# Mutating a nanobody against Modifier of suppressor tRNAs

Our target was Modifier of suppressor tRNAs, or possibly one domain of it: MKNSITQDQFEDIQFDPSLVVVQKEHTHGKEWHITTLYVFDKVGDKTAVAIYEREITAQGTTYSKVK

Our binder began as this nanobody, numbered sequentially along its chain: QLQLVESGGGLVQPGGSLRLSCEASGFTSDILYMGWYRQAPGKQRELVAFIGSLGGTLYADSVKGRFTISRDNAKNTVYLQMNSLRPEDTAIYYCATLVRIDDSVEGAKEYWGKGTPVTVSS

Modelled complex:
Amino acid sequence: MKNSITQDQFEDIQFDPSLVVVQKEHTHGKEWHITTLYVFDKVGDKTAVAIYEREITAQGTTYSKVK
Amino acid sequence: QLQLVESGGGLVQPGGSLRLSCEASGFTSDILYMGWYRQAPGKQRELVAFIGSLGGTLYADSVKGRFTISRDNAKNTVYLQMNSLRPEDTAIYYCATLVRIDDSVEGAKEYWGKGTPVTVSS
Repeated sequence: MKNSITQDQFEDIQFDPSLVVVQKEHTHGKEWHITTLYVFDKVGDKTAVAIYEREITAQGTTYSKVK
Repeated sequence: QLQLVESGGGLVQPGGSLRLSCEASGFTSDILYMGWYRQAPGKQRELVAFIGSLGGTLYADSVKGRFTISRDNAKNTVYLQMNSLRPEDTAIYYCATLVRIDDSVEGAKEYWGKGTPVTVSS
């Protein structure tokens, strides 16, 4: 279930040096972009304990917590 | 099993309309986007339109103003309304989706339907 979050909440996760975060990108053309943050308990884990998304479209940018 | 089933293709005269449907089954609430691509004979597959999980849309320049993508979340179905069709719209139209199948960094996967042919001809 996705829950809306703020840009600040997303960036707090994205740039927190104490977290184990992997960032992945998916794009279509120049106008659509998903950035996914995968948060893990420790380095080497395969399953994220939290997942966050930023979706950029021509209509705007949204941020969500997926897990 | 994850499946995409397209329908609504056919033969239509220039200026006519068609509505394509793509029903996704076996999917969870983790669909990241759904969309339409097309491939004409002898050409590369190209993006036509897609719609993101929160309703954002993107259209190829060649179809803007003529095609409209929409989504019915209750039915897990995406539609492509094609108006003012031209012979150059003739192609096989494919539904595609990006789906998160697990919580790993490689768990976002693309799935494709088998395609529905559209012919615009007199």

Every structure and outcome here was computed, and none was measured.

## Round 1: F50A

We began in the binder's CDR2 with F50A. The phenylalanine had rested against target H28 and W32.

The calculation disfavored the mutation, and the starting design remained our baseline. The mutant could not be placed reliably on the target, so blaming the missing ring was only a guess.

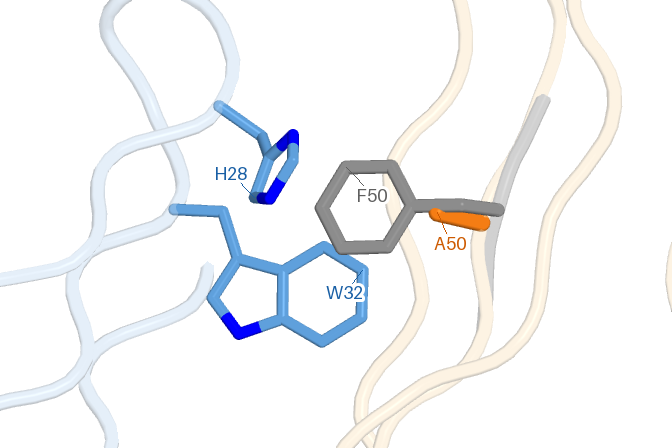
F50A beside target H28 and W32, with the old side chain gray, the new one orange and target residues blue. Throughout, dashed lines are the polar contacts of just the one model drawn; the text counts only contacts that most of the models share.

## Round 2: L54N+L98E

Next, two leucines turned polar. Binder L54 in CDR2 had grazed target T62, while L98 in CDR3 had leaned on target H26.

The pair was predicted to be beneficial and became the baseline. N54 made a backbone hydrogen bond to target E55 and also bonded to target T62, while E98 hydrogen-bonded to target H26. Polar partners plausibly suited these polar patches, though this round could not divide the credit.

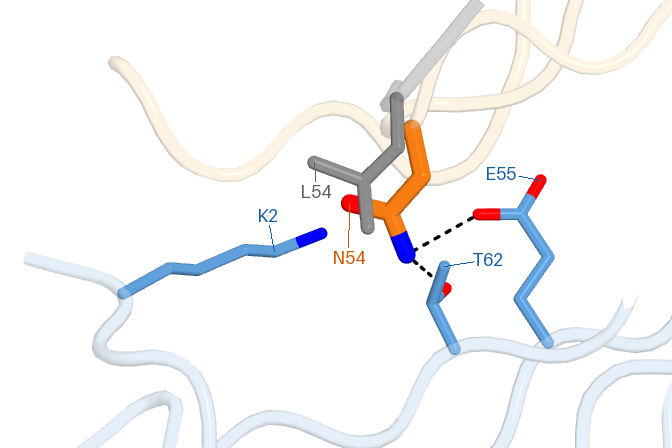
L54N with target K2, E55 and T62.

## Round 3: N54L+S104T+V105P

Here binder N54, the partner of target E55 and T62, reverted to leucine alongside two CDR3 mutations. Binder S104 had brushed target Y38 and K46, and V105 had sat against target V22, Y38 and F40.

The combination was disfavored by the calculation and dropped. P105 added contact with target K24, and T104 stayed peripheral. The likelier cost lay in CDR2, where L54 lacked the bond to target T62 and binder S53 lost its bonds to target E55.

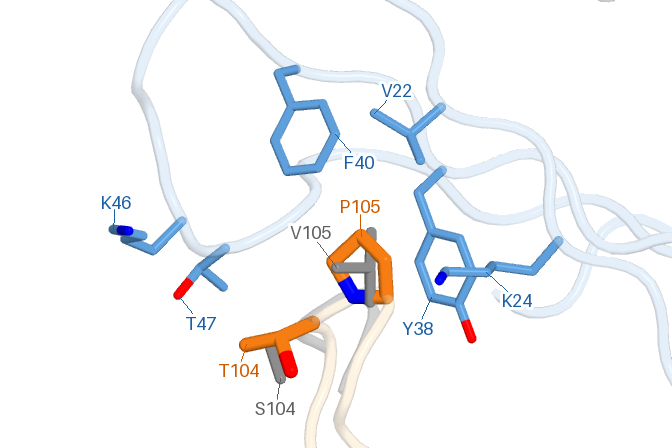
V105P and S104T with target V22, K24, Y38, F40, K46 and T47.

## Round 4: L58E

What about an acid beside an acid? L58E replaced a CDR2 leucine that had touched target E31.

The calculation favored it, and it joined the baseline. E58 lay against target G29 and K30 and hydrogen-bonded to the backbone of target K30 and E31, while binder D61 gained a salt bridge to that lysine. Carboxylates readily accept bonds from backbone amides, and this grip on the loop apparently outweighed the nearby like charge.

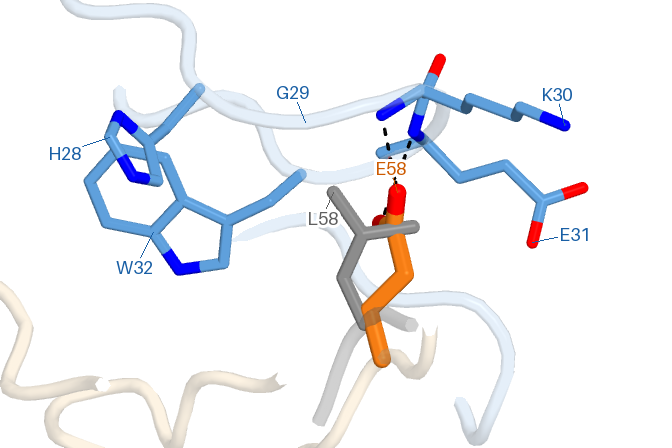
L58E with target residues H28 through W32.

## Round 5: Y33H+G52Y+E106W

This round changed all three CDRs. Binder Y33 had contacted target W32 and hydrogen-bonded to H28, G52 had skimmed target W32 and E55, and E106 had formed a salt bridge with target K24.

The set was predicted to be strongly deleterious. Although Y52 bonded to target H28, H33 did not, and W106 found no lasting partner. Lost polar contacts or crowding at the former glycine could have been responsible.

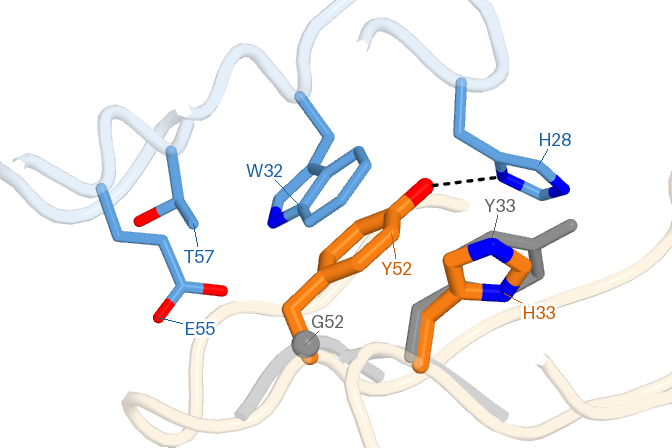
G52Y and Y33H with target H28, W32, E55 and T57.

## Round 6: L32R+E58V+V105I

Before these mutations, binder L32 in CDR1 had nestled against target H26, W32 and I34. Binder E58 had held the target's loop backbone, and V105 had covered target V22, Y38 and F40.

The calculation strongly disfavored the trio. R32 traded its packing for a hydrogen bond to target T36 and a salt bridge to target E53. V58 lost the loop bonds, while I105 kept its patch. The new polar contacts seemingly could not repay those losses.

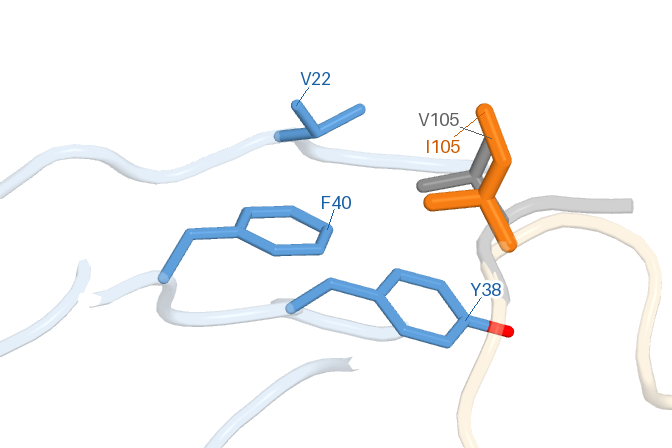
V105I with target V22, Y38 and F40.

## Round 7: V105P

Now V105P came alone, again replacing the valine on target V22, Y38 and F40.

It was predicted to be neutral and was not kept. Proline held the same patch and added target K24, suggesting that either compact, nonpolar side chain could serve.

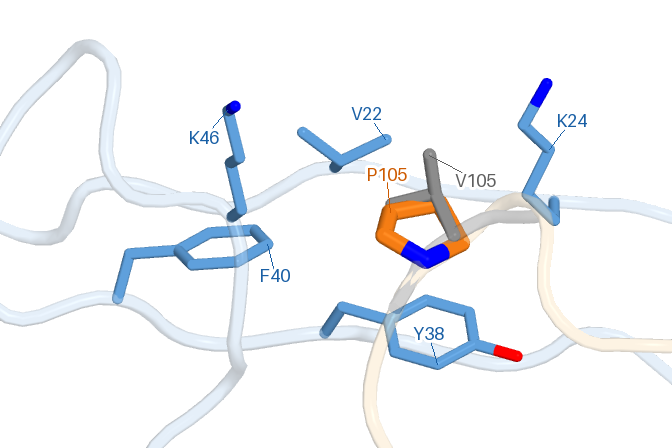
V105P with target V22, K24, Y38, F40 and K46.

## Round 8: S104T

S104T added a methyl group to a CDR3 serine in only glancing contact with target Y38 and K46.

This mutation was favored by the calculation and entered the baseline. Threonine brushed the same residues plus target T47, so the contacts did not really explain the gain.

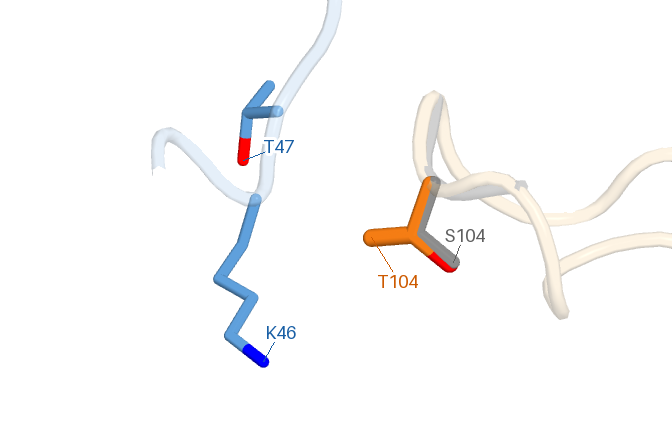
S104T with target K46 and T47.

## Round 9: N54L

Then came N54L by itself, removing the asparagine bonded to target E55 and T62.

It was predicted to be strongly deleterious. Leucine hardly reached either residue, and neighboring binder S53 lost its backbone bond to target E55. The asparagine probably helped fasten this part of CDR2 to the target's strands.

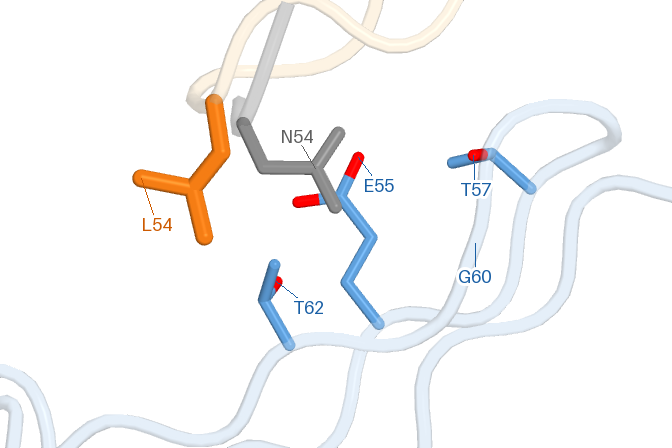
N54L with target E55, T57, G60 and T62.

## Round 10: E58D

E58D kept the charge but shortened the side chain by one carbon. The glutamate had lain against target G29 and K30 while bonding to that loop's backbone.

The calculation disfavored the shorter acid. Aspartate preserved the hydrogen bonds but lost the packing, which suggested that reach mattered as well as charge.

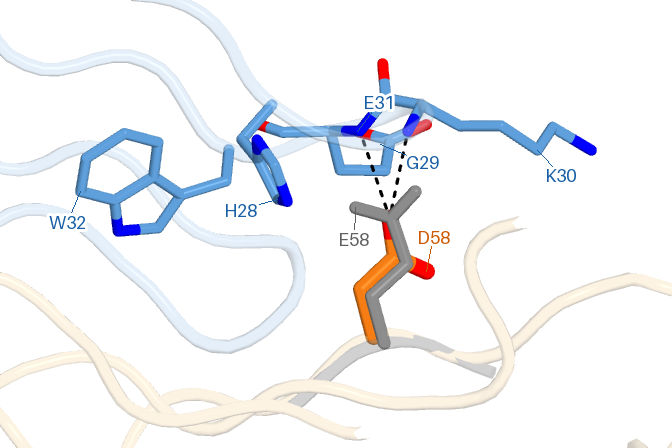
E58D with target residues H28 through W32.

## Round 11: G56L

G56L gave a side chain to a CDR2 glycine that had lightly touched target T57 and Q59.

This was strongly disfavored by the calculation. Leucine settled against target T57, but binder L32 lost contact with target H26 and W32. Perhaps the added bulk, or the loss of glycine's flexibility, shifted how the binder sat.

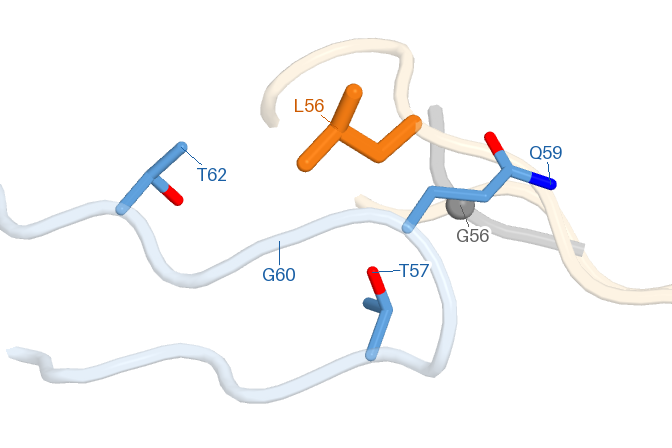
G56L with target T57, Q59, G60 and T62.

## Round 12: F50S+V105P+A108M

Going into this round, binder F50 lay against target H28, G29 and W32. In CDR3, V105 occupied its hydrophobic patch and A108 only just reached target H26.

Together the mutations were predicted to be beneficial, and all three were carried forward. S50 had no stable contact, P105 added target K24, and M108 pressed against target H26. Binder E98 also gained a hydrogen bond to target H28. Since proline alone had been neutral, methionine's reach or a rearrangement around H28 seemed likelier explanations, but neither was isolated.

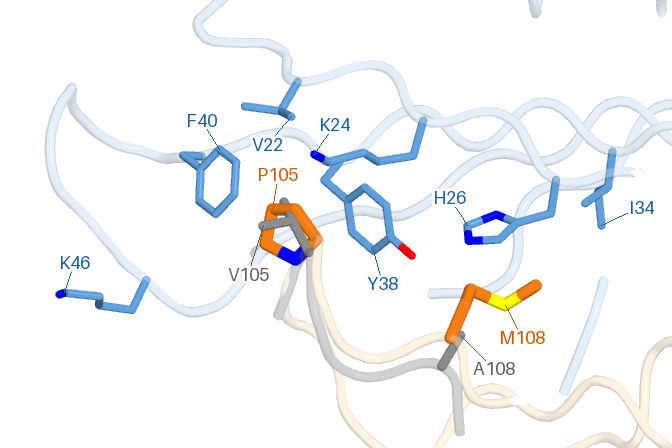
V105P and A108M with target residues including V22, K24, H26, Y38 and F40.

## Round 13: G52F+R100N+M108L

Binder R100 in CDR3 had three target partners: a hydrogen bond to Y38, packing against I51 and a salt bridge to E53. It changed together with binder G52, near target W32 and E55, and binder M108, on target H26.

The calculation strongly disfavored the result. N100 kept only the bond to target Y38, L108 still touched target H26, and F52 met target H28, W32 and T57. The lost salt bridge was one suspect, and another aromatic ring at position 52 was a second.

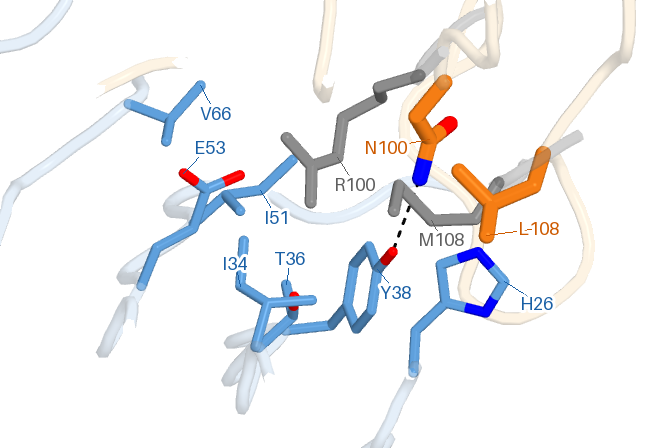
R100N and M108L with target residues including H26, Y38, I51 and E53.

## Round 14: R100S

R100S changed only that arginine, the partner of target Y38, I51 and E53.

The mutation was predicted to be deleterious. Serine made no persistent contact, presumably lacking both the length to reach these strands and the charge to pair with target E53.

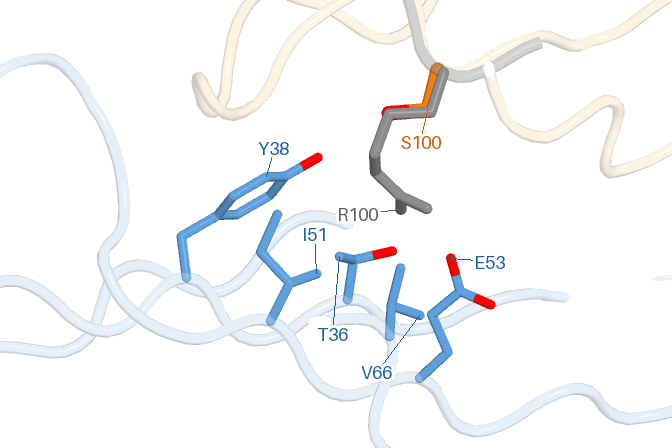
R100S with target T36, Y38, I51, E53 and V66.

## Round 15: E58L

E58L restored the original leucine in place of the glutamate holding target G29, K30 and E31.

The reversal was strongly disfavored by the calculation. Leucine touched target W32 instead, and binder S53 and N54 lost backbone bonds to target E55. Releasing the loop appeared to unsettle other parts of CDR2.

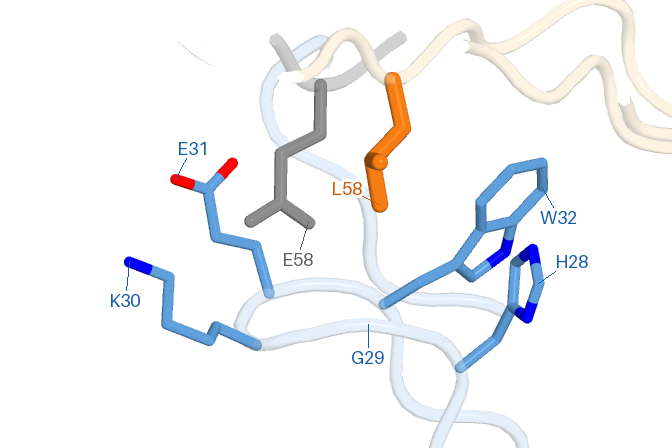
E58L with target residues H28 through W32.

## Round 16: N54L+E58L+D103N

Binder N54 had held target E55 and T62, and E58 the target loop. Both became leucine as D103 in CDR3 lost its charge. That aspartate had bonded backbone to backbone with target A48, touched target I51 and formed a salt bridge with target K67.

The three together were predicted to be strongly deleterious. Neither leucine made hydrogen bonds, while N103 kept everything but the salt bridge. The leucines could have accounted for the outcome, leaving the value of that charge uncertain.

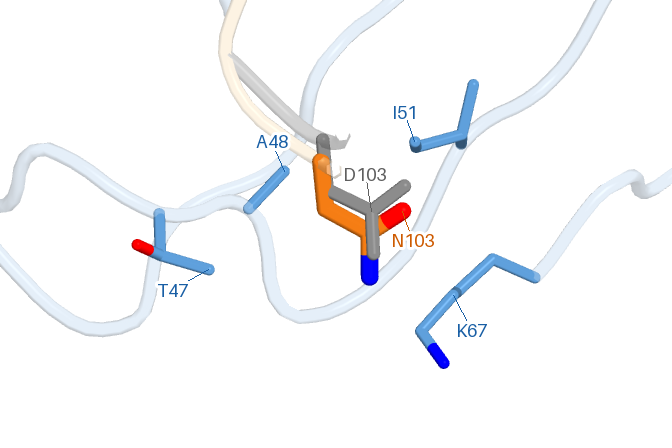
D103N with target T47, A48, I51 and K67.

## Round 17: N54L

N54L returned alone on the newer baseline, where the asparagine had an additional bond to the backbone of target E55.

The calculation disfavored it, though less severely than in round 9. Leucine retained only contact with target T62, again pointing to the value of hydrogen bonds here.

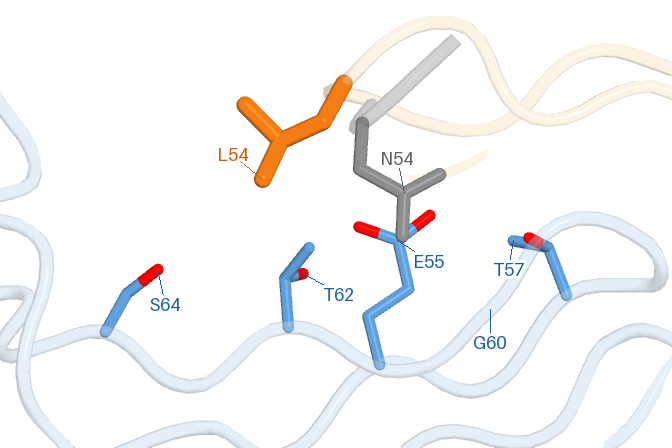
N54L with target E55, T57, G60, T62 and S64.

## Round 18: E106Q

E106Q removed the charge from a CDR3 glutamate that by now only grazed target K24.

It was predicted to be neutral, and the baseline stood. Glutamine grazed the same lysine, and with the earlier salt bridge already absent, there was probably little to lose.

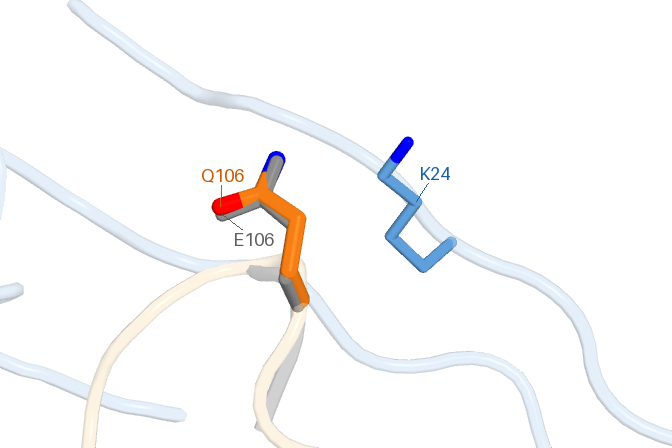
E106Q with target K24.

## What the predictions favored

The best design came from round 12 and carried F50S+L54N+L58E+L98E+S104T+V105P+A108M. The calculation strongly favored it over the start and modelled its interface with confidence.

Its sequence was: QLQLVESGGGLVQPGGSLRLSCEASGFTSDILYMGWYRQAPGKQRELVASIGSNGGTEYADSVKGRFTISRDNAKNTVYLQMNSLRPEDTAIYYCATEVRIDDTPEGMKEYWGKGTPVTVSS

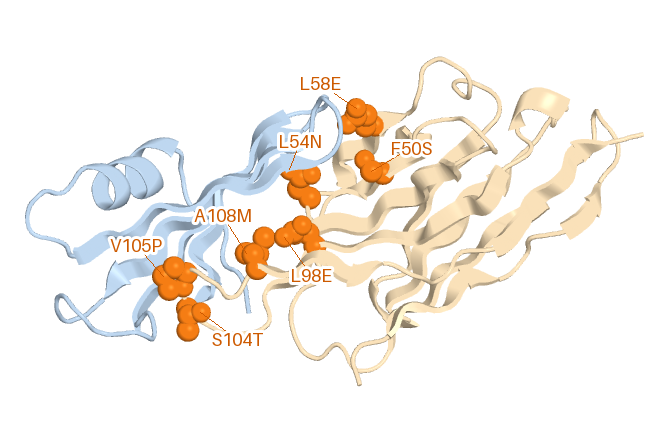
The final complex, with the target pale blue, the binder pale orange and side chains that differ from the start as orange spheres.

So what did this target want? Most clearly, the predictions favored hydrogen bonding from CDR2: asparagine at binder position 54 for target E55 and T62, and glutamate at 58 for the backbone of target K30 and E31. In CDR3, they favored a long, positive arginine at 100 facing target E53 and, for unclear reasons, threonine at 104. Valine or proline at 105 suited the hydrophobic patch of target V22, Y38 and F40.

Other preferences rested on combined mutations and were less certain. Binder L32, Y33, E98 and M108 covered the surface formed by target H26, H28, W32 and I34, while binder D103 held target A48 and K67.

The predictions argued against leucine at binder positions 54, 56 or 58, a shorter acid at 58 and serine at 100. Aromatic rings at 52 were disfavored too, though only ever tried alongside other mutations. Trimming binder F50 called for caution: alanine alone was disfavored, yet serine belonged to a favored combination.